Mutating a nanobody against a gammaproteobacterial ATP-binding protein

The target was an ATP-binding protein from Gammaproteobacteria, or possibly one domain of it: MSQVLKLEIDSQLSNTTLVAMAVRGVCAMTTLSPVEINRLELCLVEIVNNAIEHAYENEAGHPVEVCINLDKTMMNISVSDWGQSIPDDVMQNKTEMVVDPEHPEAWLCSGRGLHIVNKLMDQVTYESNQDKNSFIMKKELRH

The starting nanobody, numbered sequentially along its chain, was: DVQLVESGGGLVQPGGSLRLSCAASESISSFNILAWYRQGPGEQRELVAVIYSSRPPTYADSVKGRFTISRDNAKNMVYLLMSNLRPEDTAVYYCNRRRVRPWGQGTQVTVSS

This is the structural model for those sequences.
Amino acid sequence: MSQVLKLEIDSQLSNTTLVAMAVRGVCAMTTLSPVEINRLELCLVEIVNNAIEHAYENEAGHPVEVCINLDKTMMNISVSDWGQSIPDDVMQNKTEMVVDPEHPEAWLCSGRGLHIVNKLMDQVTYESNQDKNSFIMKKELRH
Amino acid sequence: DVQLVESGGGLVQPGGSLRLSCAASESISSFNILAWYRQGPGEQRELVAVIYSSRPPTYADSVKGRFTISRDNAKNMVYLLMSNLRPEDTAVYYCNRRRVRPWGQGTQVTVSS
């Protein structure tokens, strides 16, 4: 039996912390280690910031939806927005990128945060259509 | 580039109504987001209303319950129906996909007795 939690925040970067804390609470119900939880939080922050910074260009007043589907073997987290999609060529350039720590905003322009997310999660997919954009992250749970 | 042209502004008395129109040079059915902005005298441009493809529209708190955004994909039009207008609604109104440059010339709405 899966459990589903849906959260919606306004597109303000200050709300990313709120979502991150809520998701950590859900992670406490799982077998994830503290290290795994911290890494998942990092991924989530990068994805939510992407929606606010890229899809909405830091314009407040737009929805960002976080949906968590939790069962005994998997945690699925999706982050959805209704703004500008990420170009396919940016998504396809996610291998072996040099991350510049002096430019933390670079994730939107280069997909470097996507590279980090791909290293920390079991599966990451991006779905985009004329309706909404979604990042879907999957992490296997061990019992 | 998609060109968006605003029209329908004018002088109106407080409590009146006005419908703004935004004509697109291309089909708007592929756009996830379309919005109305406004800029009052000496103010920064602010978001007024947003229409999405699959969600209810959103509105600035100052216009909730008075303004309605809509779209007609067949006519490539976006509308802003403004009701119960107040002097503080006086502004140049702009239609945009979300702060995409260049902005149109806008349409002036003036609310005064």

Every structure and binding outcome described here came from computation, and none from experiment.

The first round made the mutation N32G in the binder's first complementarity-determining region (CDR1). The starting design could not be placed reliably on the target, so Asn32 had no assignable partners. The variant was predicted to bind about as well as the starting design. Its placement was also uncertain, leaving no structural account of what removing the side chain did, and Asn32 was retained.

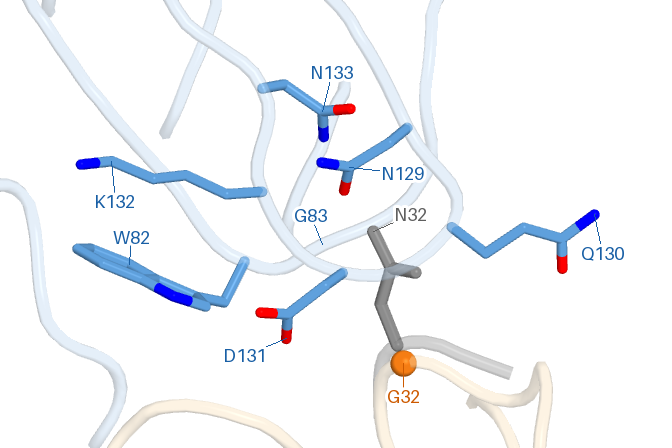
N32G is shown near target Trp82, Gly83 and Gln130, with the old side chain in gray, the new residue in orange and target residues in blue. Throughout, dashed lines are the polar contacts of just the one model drawn; a bond that most other predictions lack is treated as absent in the text.

Round two reversed a charge in CDR3 with R99E, at an arginine whose contacts were likewise unknown. The predicted outcome, with the starting design as the point of comparison, was a loss. No dependable binding mode emerged. An acid may have been less welcome here than a base, but there were no contacts to support that inference.

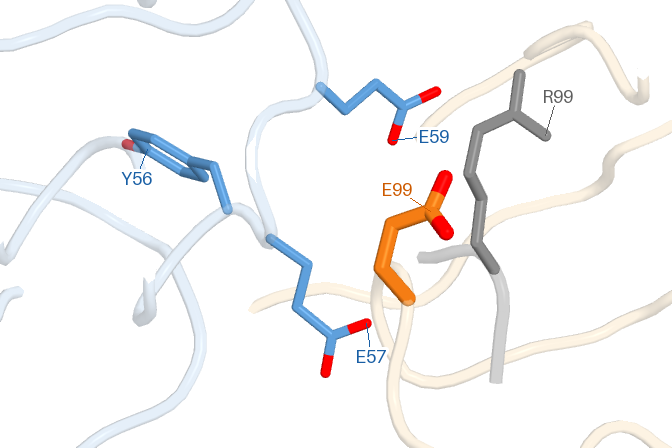
R99E is shown with target Tyr56, Glu57 and Glu59.

Round three combined Y52W, S53R and S54K, enlarging three consecutive CDR2 residues that had no established partners. Carrying these mutations, the binder formed a modelled interaction weaker than that of the starting design. The complex remained unresolved, and the effect of the larger ring could not be separated from that of the long, positively charged side chains.

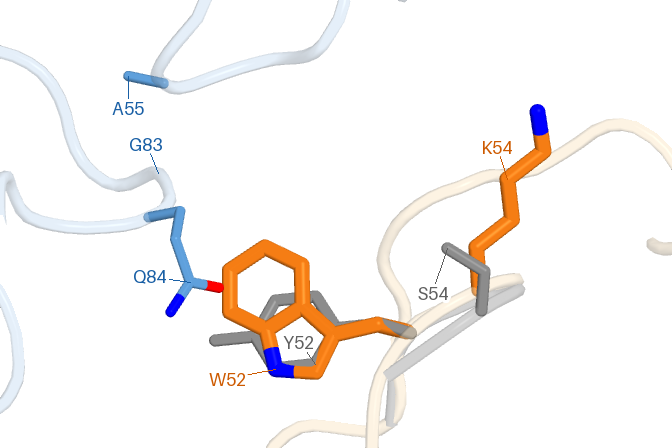
Y52W and S54K are shown with target Ala55, Gly83 and Gln84, with the old binder laid onto the new pose.

In round four, R55V exchanged a flexible CDR2 arginine of undetermined role for a short, branched hydrophobic residue. Introducing it decreased the predicted affinity relative to the starting design. The loss of a polar group may have mattered, although the model was too uncertain to show how.

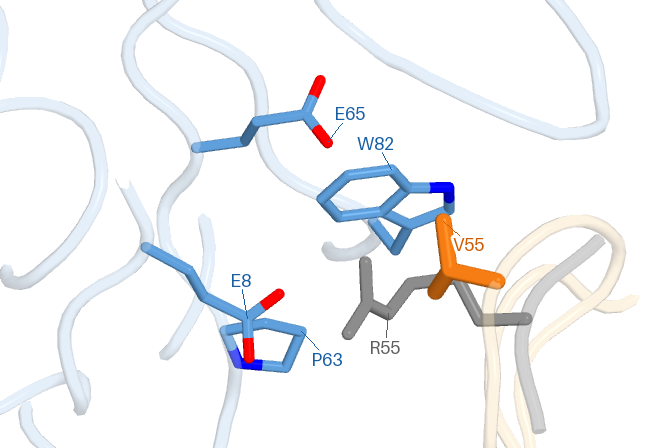
R55V is shown with target Glu8, Pro63, Glu65 and Trp82.

Round five tested V50D, again at a CDR2 position with no defined contacts. Grafting it onto the starting design loosened the computed grip on the target. The variant had no settled orientation, so the usual cost of burying a carboxylate in place of a hydrocarbon was only a possible explanation.

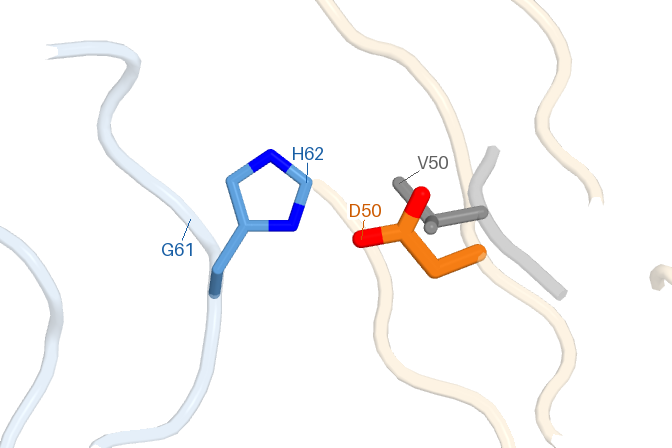
V50D is shown with target Gly61 and His62.

Round six used Y52I to replace the binder's Tyr52, still without known partners, with an aliphatic residue. In the calculations, this appeared to compromise binding compared with the starting design. No trustworthy contacts explained the decline, though it suggested that the phenolic ring was useful. The starting sequence remained the best design so far.

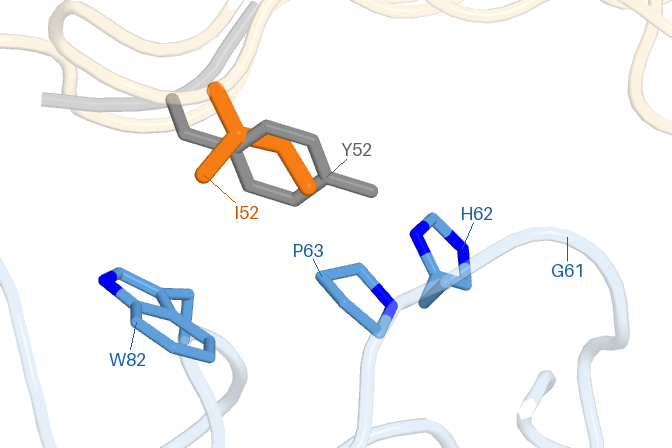
Y52I is shown with target Gly61, His62, Pro63 and Trp82.

Round seven made S54G, removing the side chain of a CDR2 serine whose surroundings were undefined. The variant was predicted to bind far more tightly than the starting design and became the best design so far. The nanobody now adopted a well-defined position, in which Gly54 only grazed target Trp82, Gln130 and Asp131. Because glycine offered so little contact of its own, it probably helped by relieving crowding or easing a turn in the loop, allowing its neighbours to settle against the target.

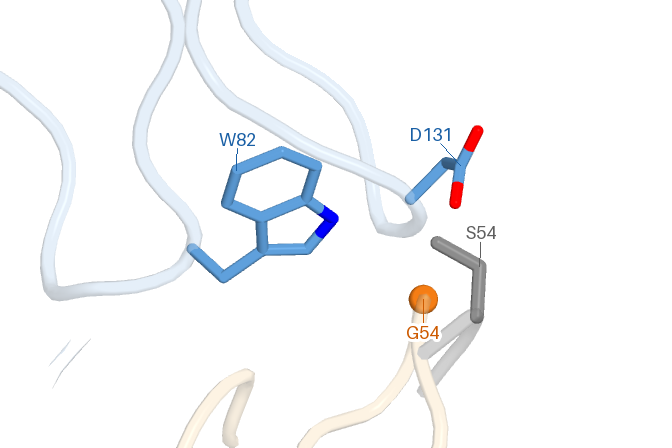
S54G is shown with target Trp82 and Asp131.

Round eight added S29V, Y52I and G54L to the S54G design. Binder Ser29 had brushed target Gln130, and Gly54 had made the light contacts just described. Binder Tyr52 had hydrogen-bonded to target His62 while resting against Pro63 and Trp82. Set against the best design so far, the predicted outcome was a large loss. The defined binding mode disappeared. Isoleucine could not supply the tyrosine's hydrogen bond, and leucine may have been too bulky at position 54, but no single mutation could be blamed.

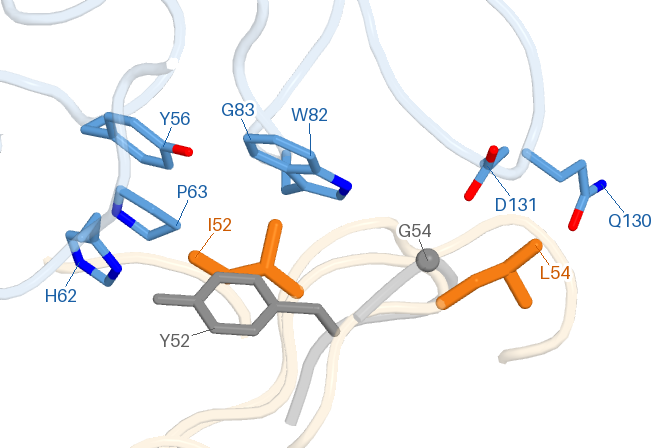
Y52I and G54L are shown with target His62, Pro63, Trp82 and Asp131, with the variant laid onto the earlier design's pose.

Round nine tested N32K alone. Binder Asn32 had formed a hydrogen bond to the backbone of target Gly83. With lysine there, the modelled interaction was far weaker than that of the best design so far, and the binder could no longer be placed reliably. In this sequence background, the longer side chain may have given up the asparagine's bond without finding room to make another.

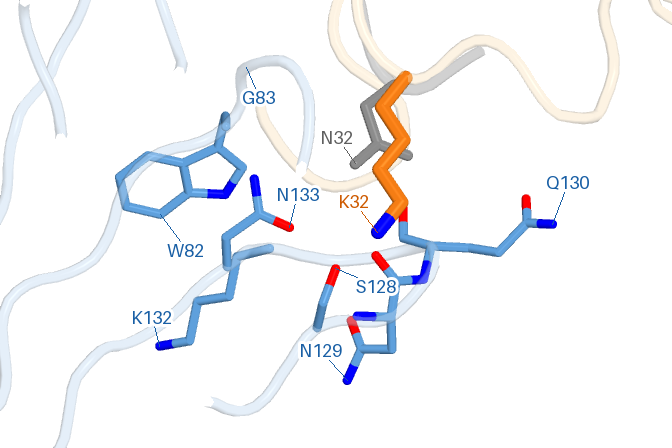
N32K is shown with target Trp82, Gly83, Asn129 and Gln130, with the variant superimposed on the earlier design's pose.

Round ten made S30G in CDR1, where Ser30 had only a glancing contact with target Gln130. Introducing glycine left the predicted affinity about the same as that of the best design so far. Gly30 had no persistent contact with the target, suggesting that this position lay at the rim and contributed little. The mutation was not carried forward.

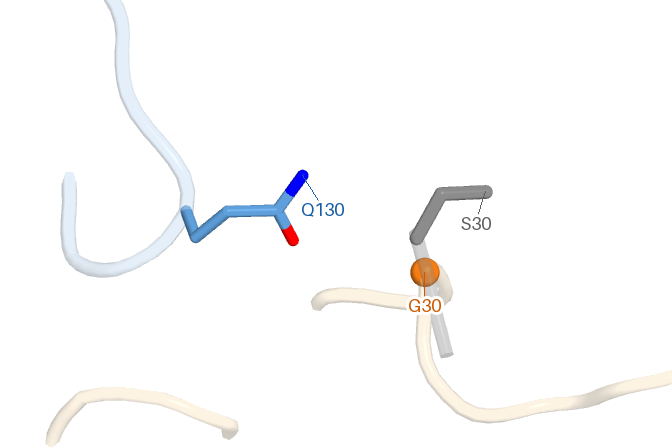
S30G is shown with target Gln130.

Round eleven combined S30D, N32D and R55Y. Binder Ser30 had skimmed target Gln130, and Asn32 had bonded to the Gly83 backbone. Binder Arg55 had formed a salt bridge with target Glu8 and lain against Pro63 and Trp82. Grafting these mutations onto the best design so far greatly loosened its predicted grip. No reliable arrangement survived. Losing the salt bridge and adding acids near the loop bearing target Asp131 were both plausible causes, which this round could not distinguish.

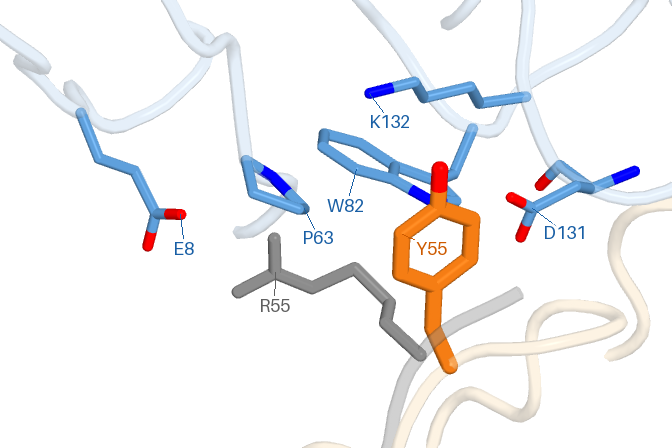
R55Y is shown with target Glu8, Pro63 and Trp82, with the variant laid onto the earlier design's pose.

Round twelve introduced G54A, R55H and R98I. Binder Gly54 had lightly touched target Trp82, Gln130 and Asp131, and Arg55 had paired with Glu8. In CDR3, Arg98 had leaned on target Glu57 and Gln84, hydrogen-bonding to the latter. In the calculations, the combination appeared to boost binding over the S54G design, and it became the best design so far.

Ala54 now sat against target Asp131, while His55 hydrogen-bonded to Glu8 and preserved the packing with Pro63 and Trp82. Ile98 lay against target Tyr56, Glu59, His62 and Gln84. Contacts with target Glu57 were given up, including a backbone hydrogen bond from binder Arg99 and packing by Val100. The new packing may have outweighed these losses, although the gain belonged to the three mutations together.

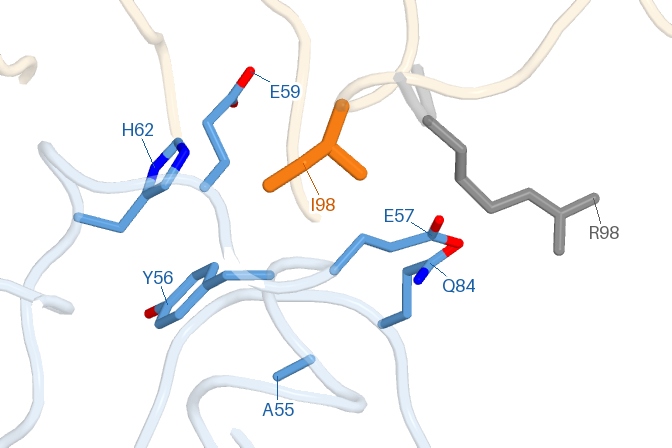
R98I is shown with target Tyr56, Glu57, Glu59, His62 and Gln84.

Round thirteen applied N32K, I33A and S53N to this new design. Binder Asn32 had bonded to the target's Gly83 backbone and rested on Gln130, Ile33 had contacted target Tyr56, and Ser53 had hydrogen-bonded to the Gln130 backbone. Carrying the three mutations, the binder formed a modelled interaction stronger than that of the best design so far, and all three were kept.

Lys32 extended among target Trp82, Gly83 and the stretch from Gln130 to Asn133, and hydrogen-bonded to the Asn129 backbone. Ala33 just reached target Trp82, and Asn53 preserved the bond to Gln130. Elsewhere, the backbone of binder Ala54 gained a hydrogen bond to target Trp82, and Arg99 gained a salt bridge with target Glu59, while Ile98 lost its packing against Gln84. The contrast with round nine suggested that lysine depended on its surroundings. A smaller neighbour at position 33 may have let the loop shift, but S53N or the mutations from round twelve could equally have been responsible.

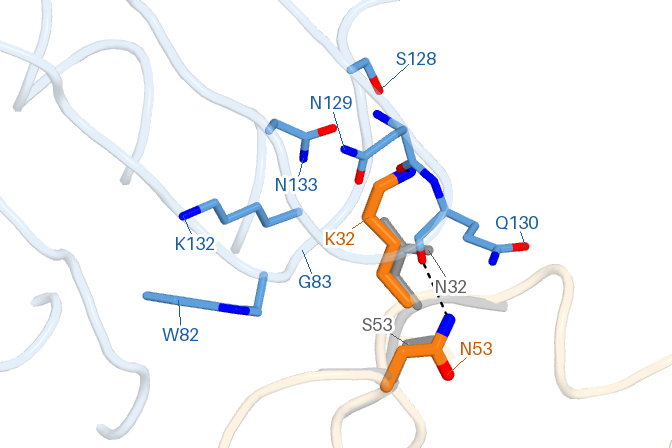
N32K and S53N are shown with target Trp82, Gly83, Asn129, Gln130 and Asn133.

Round fourteen made Y52G, removing the CDR2 ring that had bonded to target His62 and lain against Pro63 and Trp82. The predicted outcome, compared with the best design so far, was a large loss. The binder no longer had a defined position, probably because glycine replaced neither the packing surface nor the hydroxyl group.

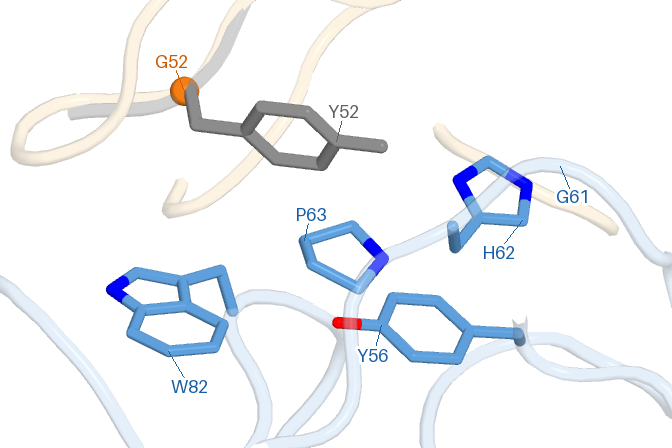
Y52G is shown with target His62, Pro63 and Trp82, with the variant superimposed on the earlier design's pose.

Round fifteen tested Y52D, starting from the same tyrosine and the same contacts. With aspartate there, the computed interaction was far weaker than that of the best design so far, and the placement again became unreliable. Aspartate can accept hydrogen bonds, but it was probably too short and too highly charged to stand in for a ring beside target Pro63 and Trp82.

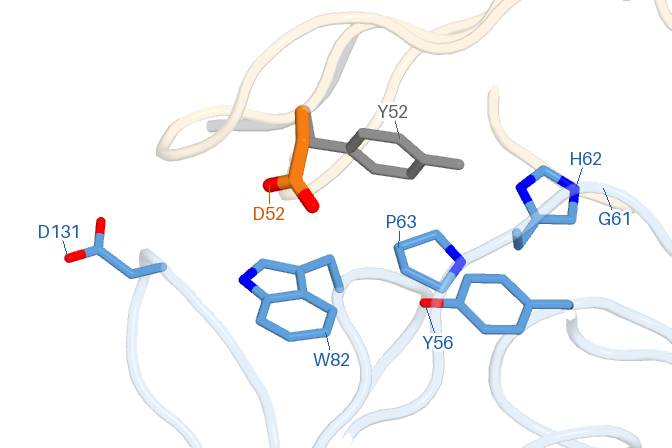
Y52D is shown with target His62, Pro63, Trp82 and Asp131, with the variant laid onto the earlier design's pose.

The best design overall came from round thirteen and carried N32K, I33A, S53N, S54A, R55H and R98I relative to the start. It had a confidently modelled interface and was predicted to bind far better than the starting nanobody.

Its sequence was: DVQLVESGGGLVQPGGSLRLSCAASESISSFKALAWYRQGPGEQRELVAVIYNAHPPTYADSVKGRFTISRDNAKNMVYLLMSNLRPEDTAVYYCNRIRVRPWGQGTQVTVSS

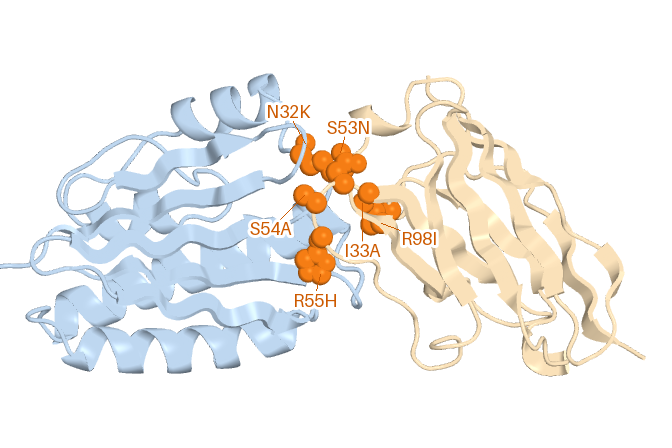
The whole final complex is shown with the target in pale blue, the binder in pale orange and the side chains that differ from the start as orange spheres.

Taken together, the predictions favored a binder whose CDR2 covered target His62, Pro63 and Trp82. Tyrosine at binder position 52 was the clearest preference, since every variant that replaced it fared worse. Position 54 suited glycine or alanine, and position 55 suited arginine or histidine, each able to pack while making a polar contact with target Glu8. Binder Val50 supplied a hydrophobic surface against target His62, while Asn53 and Thr58 bonded to the target backbone at Gln130 and Gly61, respectively.

Around this centre, the favored design placed hydrophobic Ile98 against target Tyr56 and His62, with its backbone bonded to Gln84. Target Glu59 was met by a positive charge from binder Arg99, a hydrogen bond from framework Tyr37 and packing from framework Leu47. Binder Lys32 engaged the target from Asn129 to Asn133, but was favored only in the company of the other retained mutations. The predictions argued against acids at binder positions 50, 52 and 99, against valine at 55 and, less certainly because they were tested only in combinations, against bulky side chains at 54.